A minibinder for the cleft of dihydrofolate reductase

An aspartate stands out among the methionine, leucine and phenylalanine side chains that line the cleft of dihydrofolate reductase, the target considered here. The binder is a helical protein of 64 residues.

Target sequence: METAGRPRISLVVAAADNGVIGRDGGMPWHLPADLAHFKKVTMGKPVVMGRRTHESIGRPLPGRLNLVLSRDSGYQPAGCRRVGSLDEAVSIAADTGANEVMVIGGGGVYRDALPVADRILLTRVHAEPEGDTWFPDPEPGDWREASRSERAADDRNPHALSFIELLRRR

Starting binder: DEDDEDEYDEMEEEMREEAKKAKTPEEFRAAMRAVLDRYPDAAYRVVFSILYLIGSLYREFLRR

Co-folded model of the target and the binder:
């Protein structure tokens, strides 16, 4: 019998060709198309983030259930729900009827979620910027490319993008 | 669509406008915080060009 109603765990990440996802607390590119894609793929879904990521934003992401990972049981992020683990986040998402939980970082949360993730929604930024934070290349033996779309660079997006869906191999 | 790609531009325009109104370093920081609070997706995806813009506006503010 399949487990009905268990949400899929999806990572949402933008990473350069050299694996860089960040530098000095920001992204080393300006890509409105990636921001728009992020909003599109996460809107209406539970999002899971680390405490530092939440505090960097300063507000809940609108239209999404914001789940903030923190071991501090006294932490009460306004407009968000604190969770002590990814398992707790998935349980809460399931209770709301969600079919998917979107993991949006930071690096520590990606690291903890990657072993149990079902899907990666990867924006590949075709550039090799310097950075201080990386996302590991998904192993082809573990991940199958289910879909891909390309976005050429233009006057507002200085780097080309690939929007790649990866599914965990079984 | 393409209209969904305007968010950084809208936020940057507001930052430029609010920076002109600030009189003290505290007012400047509060103004930039307030703009970021109106654009939480952009704040999540904070990019170097936005950080550079804030720094550039602050240096101009200090010269006034």
């Amino acid at each position: 019998m399949e487990t009905a109603g268990r949400p899929r765990i999806s990572l949402v990440v933008a990473a350069a060709d050299n694996g860089v996802i960040g530098r000095d607390g920001g992204m080393p590119w300006h890509l409105p198309a990636d921001l728009a894609h992020f909003k599109k793929v996460t809107m209406g879904k539970p999002v899971v983030m680390g405490r530092r990521t939440h505090e960097s934003i300063g507000r809940p992401l609108p239209g999404r259930l914001n789940l903030v990972l923190s071991r501090d049981s006294g932490y009460q992020p306004a407009g968000c729900r604190r969770v002590g683990s990814l398992d707790e986040a998935v349980s809460i998402a399931a209770d709301t009827g969600a079919n998917e939980v979107m993991v949006i970082g930071g690096g520590g949360v990606y690291r903890d979620a990657l072993p149990v993730a079902d899907r990666i929604l990867l924006t590949r930024v075709h550039a090799e910027p310097e950075g201080d934070t990386w996302f590991p290349d998904p192993e082809p033996g573990d991940w199958r490319e289910a879909s891909r779309s390309e976005r050429a660079a233009d006057d507002r997006n200085p780097h080309a993008l690939s929007f790649i869906e990866l599914l965990r191999r079984r | 669509d393409e209209d969904d790609e305007d968010e950084y531009d809208e936020m940057e325009e507001e930052m430029r406008e609010e920076a002109k109104k600030a009189k003290t370093p505290e007012e400047f920081r509060a103004a930039m915080r307030a703009v970021l609070d109106r654009y939480p997706d952009a704040a999540y995806r904070v990019v170097f060009s936005i950080l550079y813009l804030i720094g550039s506006l602050y240096r101009e503010f200090l010269r006034r």

All structures and effects on binding are computed rather than measured, and may be mistaken. Each design alters the current lead, the best binder so far, which at first is the starting sequence.

1. The first design combines R33->Q in helix 2 with Y44->G in helix 3, and is predicted to bind much more weakly. In the lead, binder R33 hydrogen-bonds to the backbone of target I57, while binder Y44 lies among target F38, T53, I57 and I104 and hydrogen-bonds to the I104 backbone. The variant cannot be placed reliably. Losing the ring is a plausible cause, but this design does not separate the two changes.

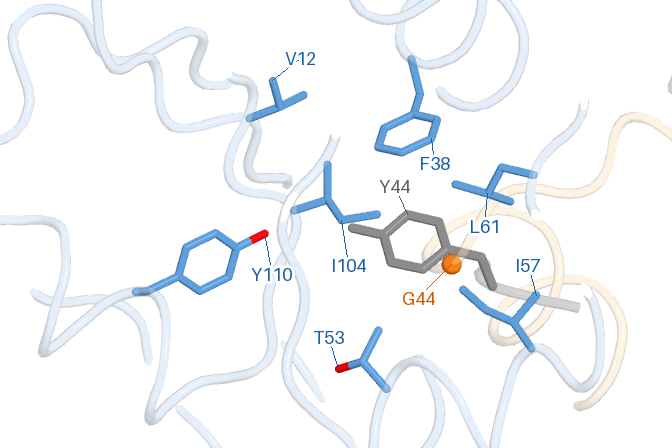
Y44->G among target F38, T53, I57 and I104, with the old side chain gray, the new one orange and target residues blue. In every panel, a dashed line is a polar contact in that particular model; the discussion ignores those that don't recur across predictions.

2. With D9->V in helix 1, the modelled interface deteriorates. The aspartate forms a salt bridge with target R156, which an uncharged valine cannot keep. That loss probably explains why the binder's position becomes uncertain.

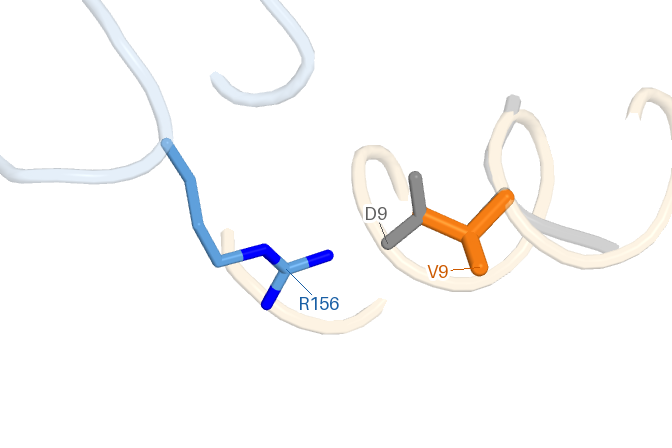
D9->V near target R156, with the variant laid onto the earlier design's pose.

3. E2->S, near the start of helix 1, is far superior by the score. Neither residue makes a lasting contact with the target. Elsewhere, binder E7, P40 and Y44 gain packing against target K39, L61 and M27 respectively, while binder E5 loses it against target P32, and binder Y8 against target P32 and L35. Removing a charge from this very acidic stretch may let the helix settle differently, although the contacts establish no cause. This design becomes the current lead.

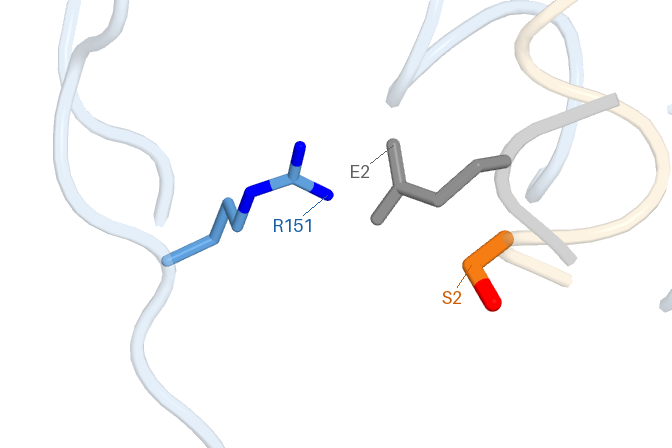
E2->S, shown with target R151.

4. Together, E12->Q in helix 1 and V47->M in helix 3 are predicted to stabilize the complex. Binder position 12 has no regular partner on the target before or after. At binder position 47, valine grazes target G26, whereas the longer methionine brushes target S56. Such faint contacts do not explain the gain, and neither change can be credited alone. Both join S2 in the current lead.

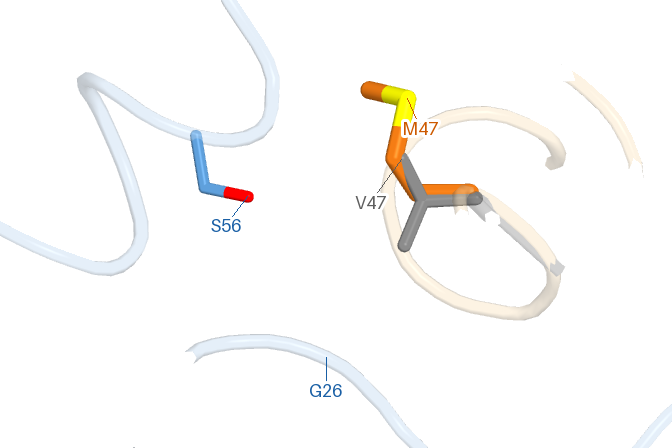
V47->M with target G26 and S56.

5. S49->Q in helix 3 is expected to hurt greatly. Serine rests against target H30 and hydrogen-bonds to it, whereas glutamine keeps the contact but loses the bond. Its longer side chain probably puts the polar group out of register with the histidine.

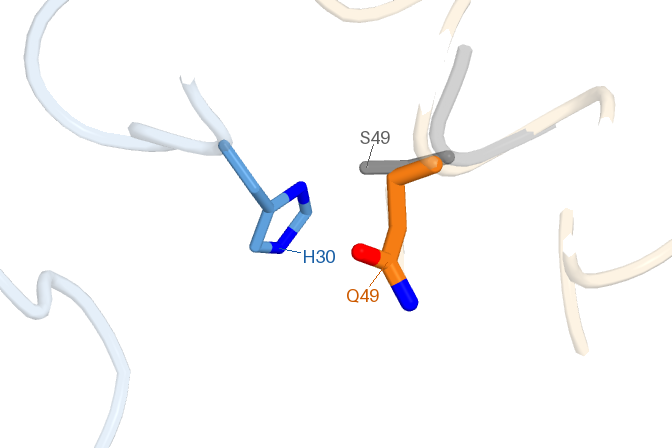
S49->Q beside target H30.

6. Pairing S49->Q with Y52->W, also in helix 3, gives a design far inferior by the score. The hydrogen bond to target H30 again disappears, and binder E7 loses its packing against target K39. Neither aromatic residue at binder position 52 engages the target consistently, and the glutamine alone already produces a large setback.

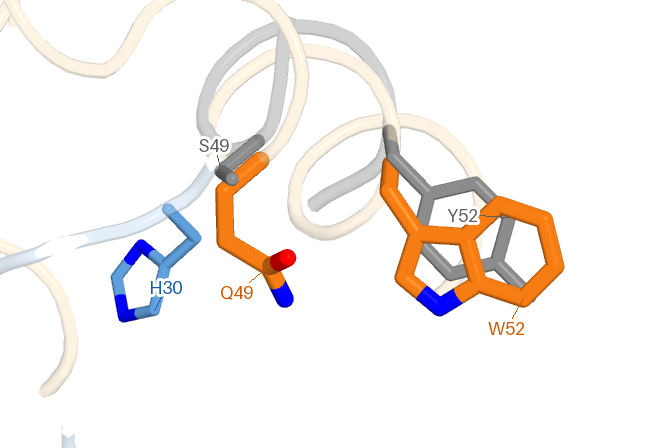
S49->Q and Y52->W, shown with target H30.

7. When P40->M is made near the start of helix 3, the modelled interface deteriorates sharply. Proline sits against L61 and P62 in a target loop, but the methionine variant has no dependable placement. A long, flexible side chain may be a poor substitute for a compact ring that also restrains the backbone.

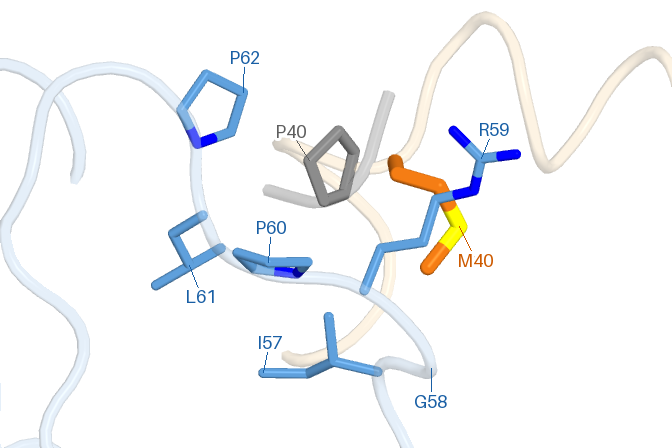
P40->M beside the target segment from I57 to P62.

8. Made alone, Y44->G is predicted to destabilize the complex severely. In the current lead, this tyrosine touches target M27, F38, T53, I57 and I104 and hydrogen-bonds to the I104 backbone. Glycine offers neither a ring to fill the largely nonpolar pocket nor a hydroxyl, and the binding geometry becomes unclear. The large loss therefore needs no accompanying change at binder R33.

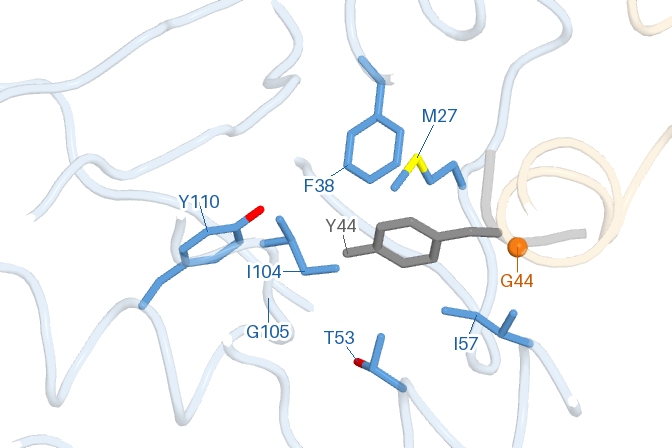
Y44->G laid onto the earlier design's pose, among target M27, F38, T53, I57 and I104.

9. The design carrying L51->K and Y52->W is predicted to bind more weakly. Both positions lie farther along helix 3, without persistent target contacts before or after, so the interface offers no direct explanation. An effect on the binder's own fold is possible, but cannot be assigned to either change.

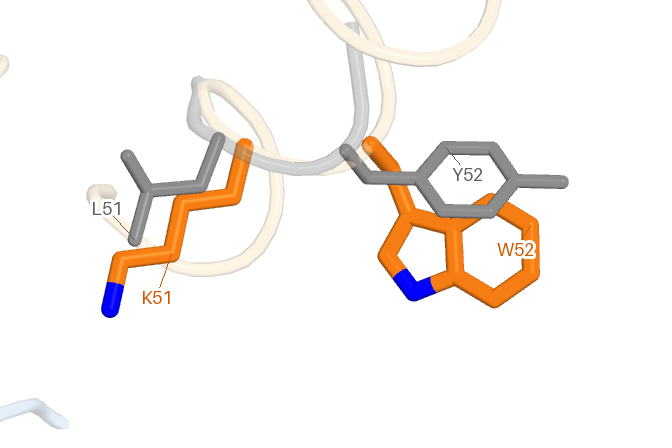
L51->K and Y52->W, with no target residue near enough to be drawn.

10. D41->K in helix 3 is far inferior by the score. The aspartate lies against target K39 and forms a salt bridge with target R64. Lysine would bring a positive charge to these two basic residues, and the likely repulsion fits the absence of a well-defined complex.

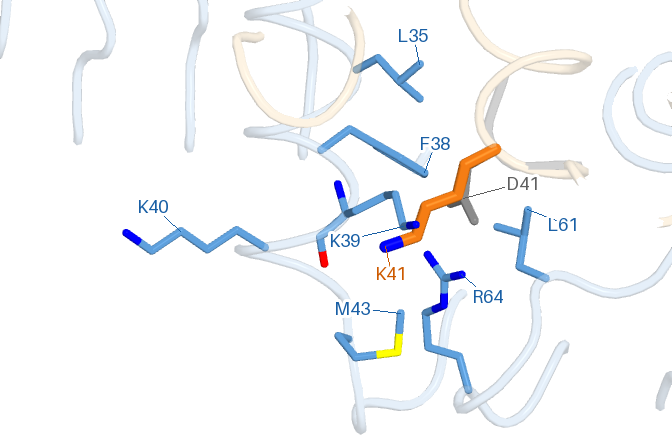
D41->K laid onto the earlier design's pose, near target F38, K39 and R64.

11. Another charge reversal, E7->K in helix 1, is expected to hurt considerably. Glutamate contacts target L35 and K39 and pairs with the charge of the latter. Lysine could supply similar hydrocarbon packing but not the salt bridge, which suggests why this variant cannot be positioned with confidence.

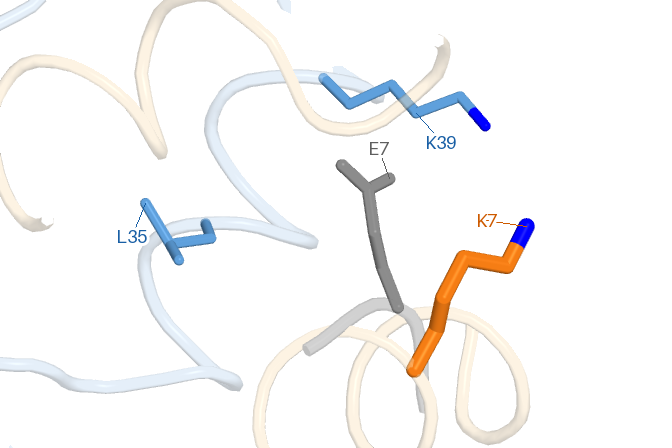
E7->K beside target L35 and K39.

12. R45->K in helix 3 preserves the charge and is predicted to bind much more weakly. The arginine runs past target M27, L35 and F38 to form a salt bridge with target D34, the aspartate of the cleft. With lysine, no reliable arrangement emerges. Positive charge alone seems insufficient, perhaps because the site needs arginine's reach and its flat group of hydrogen-bond donors.

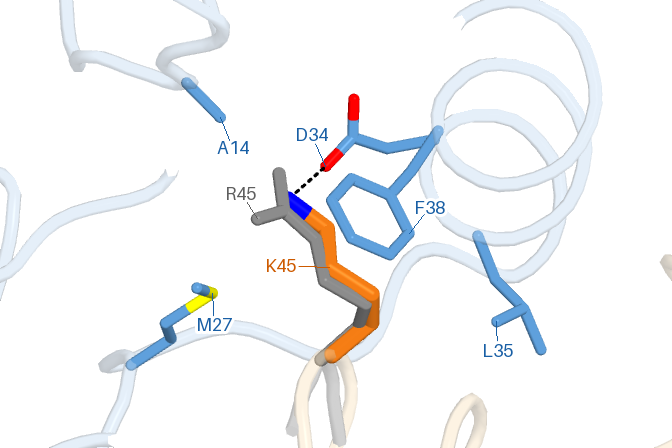
R45->K among target M27, D34, L35 and F38.

13. The modelled interface deteriorates greatly with D6->R in helix 1. Like binder D9, the original aspartate pairs with target R156. The change would set arginine against arginine, probably turning attraction into repulsion, and it leaves the binder's placement in doubt.

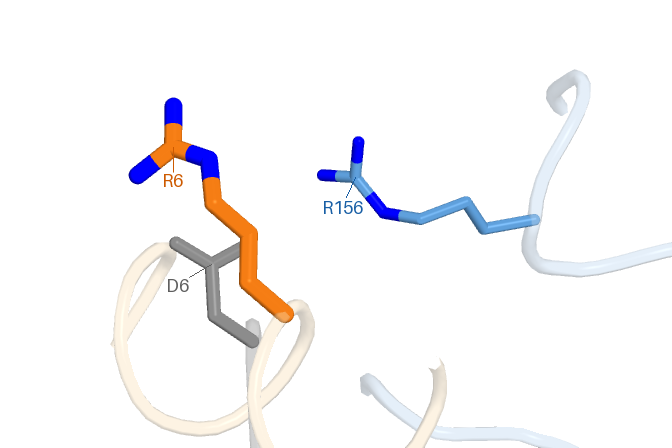
D6->R near target R156.

14. D9->V combined with R16->E, both in helix 1, is predicted to destabilize the complex strongly. Valine again removes a salt bridge to target R156, and the binding mode is unresolved. Binder R16 has no stable target contact to lose. The setback exceeds that of design 2, but the lead also differs, so the extra cost cannot be pinned on R16->E.

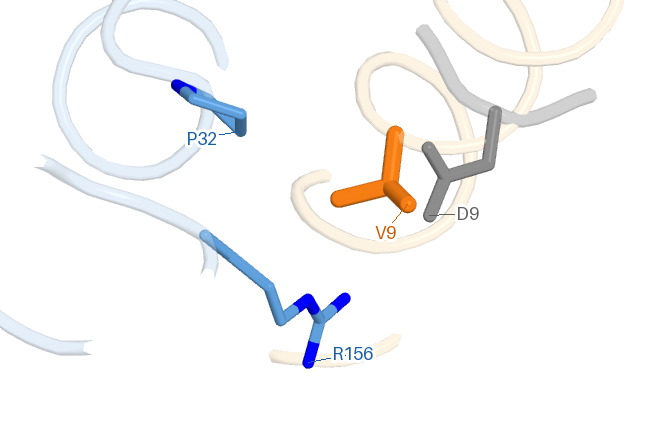
D9->V with target P32 and R156.

15. P40->V is inferior by the score. Valine keeps the proline's contacts with target L61 and P62 and adds one with target R59, so lost packing is not the explanation. It fares less badly than methionine, which suggests that compactness matters here and that proline's backbone restraint adds something further.

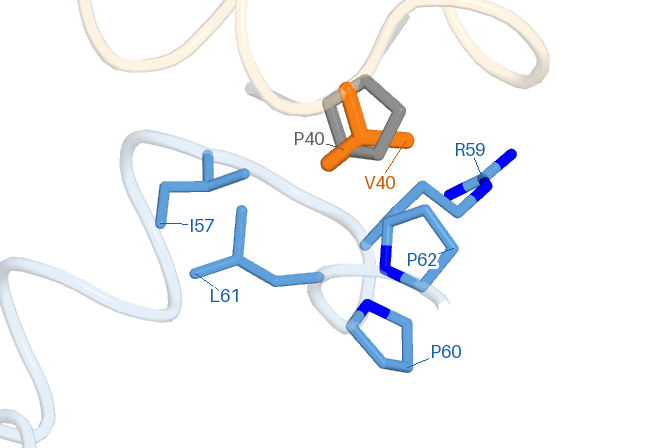
P40->V beside target R59, L61 and P62.

16. With V46->G and S49->Q in helix 3, the design is predicted to bind far more weakly. Glycine gives up the valine's light contacts with target W29, H30 and L31, and glutamine again lacks the hydrogen bond to target H30. Binder Y8 regains packing against target P32 and L35, but binder E7, P40 and F48 lose theirs against target K39, L61 and M27 respectively. Since S49->Q is costly alone, the glycine's share is unknown.

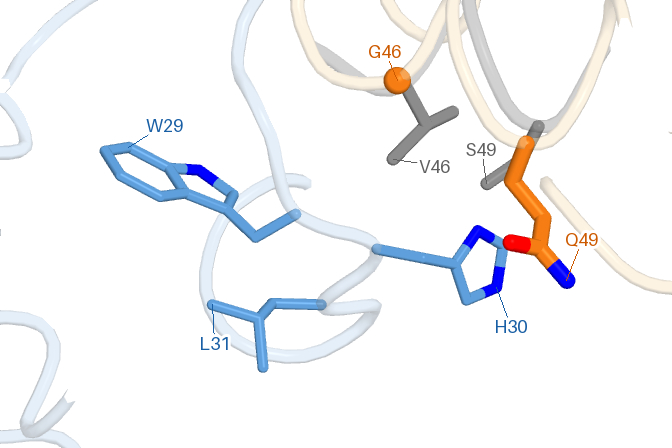
V46->G and S49->Q with target W29, H30 and L31.

The best overall is design 4, which carries E2->S, E12->Q and V47->M. It is predicted to bind much more tightly than the starting binder, and its interface is modelled with confidence.

Final binder: DSDDEDEYDEMQEEMREEAKKAKTPEEFRAAMRAVLDRYPDAAYRVMFSILYLIGSLYREFLRR

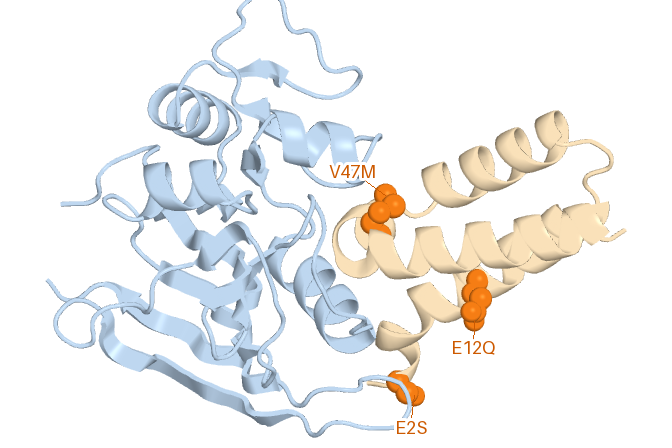
The whole final complex, with the target pale blue, the binder pale orange and the side chains that differ from the start as orange spheres.

Within the cleft, the predictions favor a tyrosine at binder position 44 to fill the pocket around target F38 and I104, and an arginine at binder position 45 to reach target D34. On either side, they favor binder P40 against target L61 and P62, and a small hydrogen-bonding serine at binder position 49 beside target H30. The target's basic rim is best met by acidic binder residues: D6 and D9 for target R156, E7 for target K39, and D41 for target R64. Binder E5, Y8, D37 and F48 also contact the target, but their importance is untested.

The predicted gains come from positions with little or no direct contact, most clearly from serine at binder position 2. The changes to avoid, by these predictions, are reversing or removing the paired acidic charges, stripping the ring from binder Y44, and replacing binder P40, R45 or S49, even with residues as similar as lysine for arginine or as polar as glutamine for serine.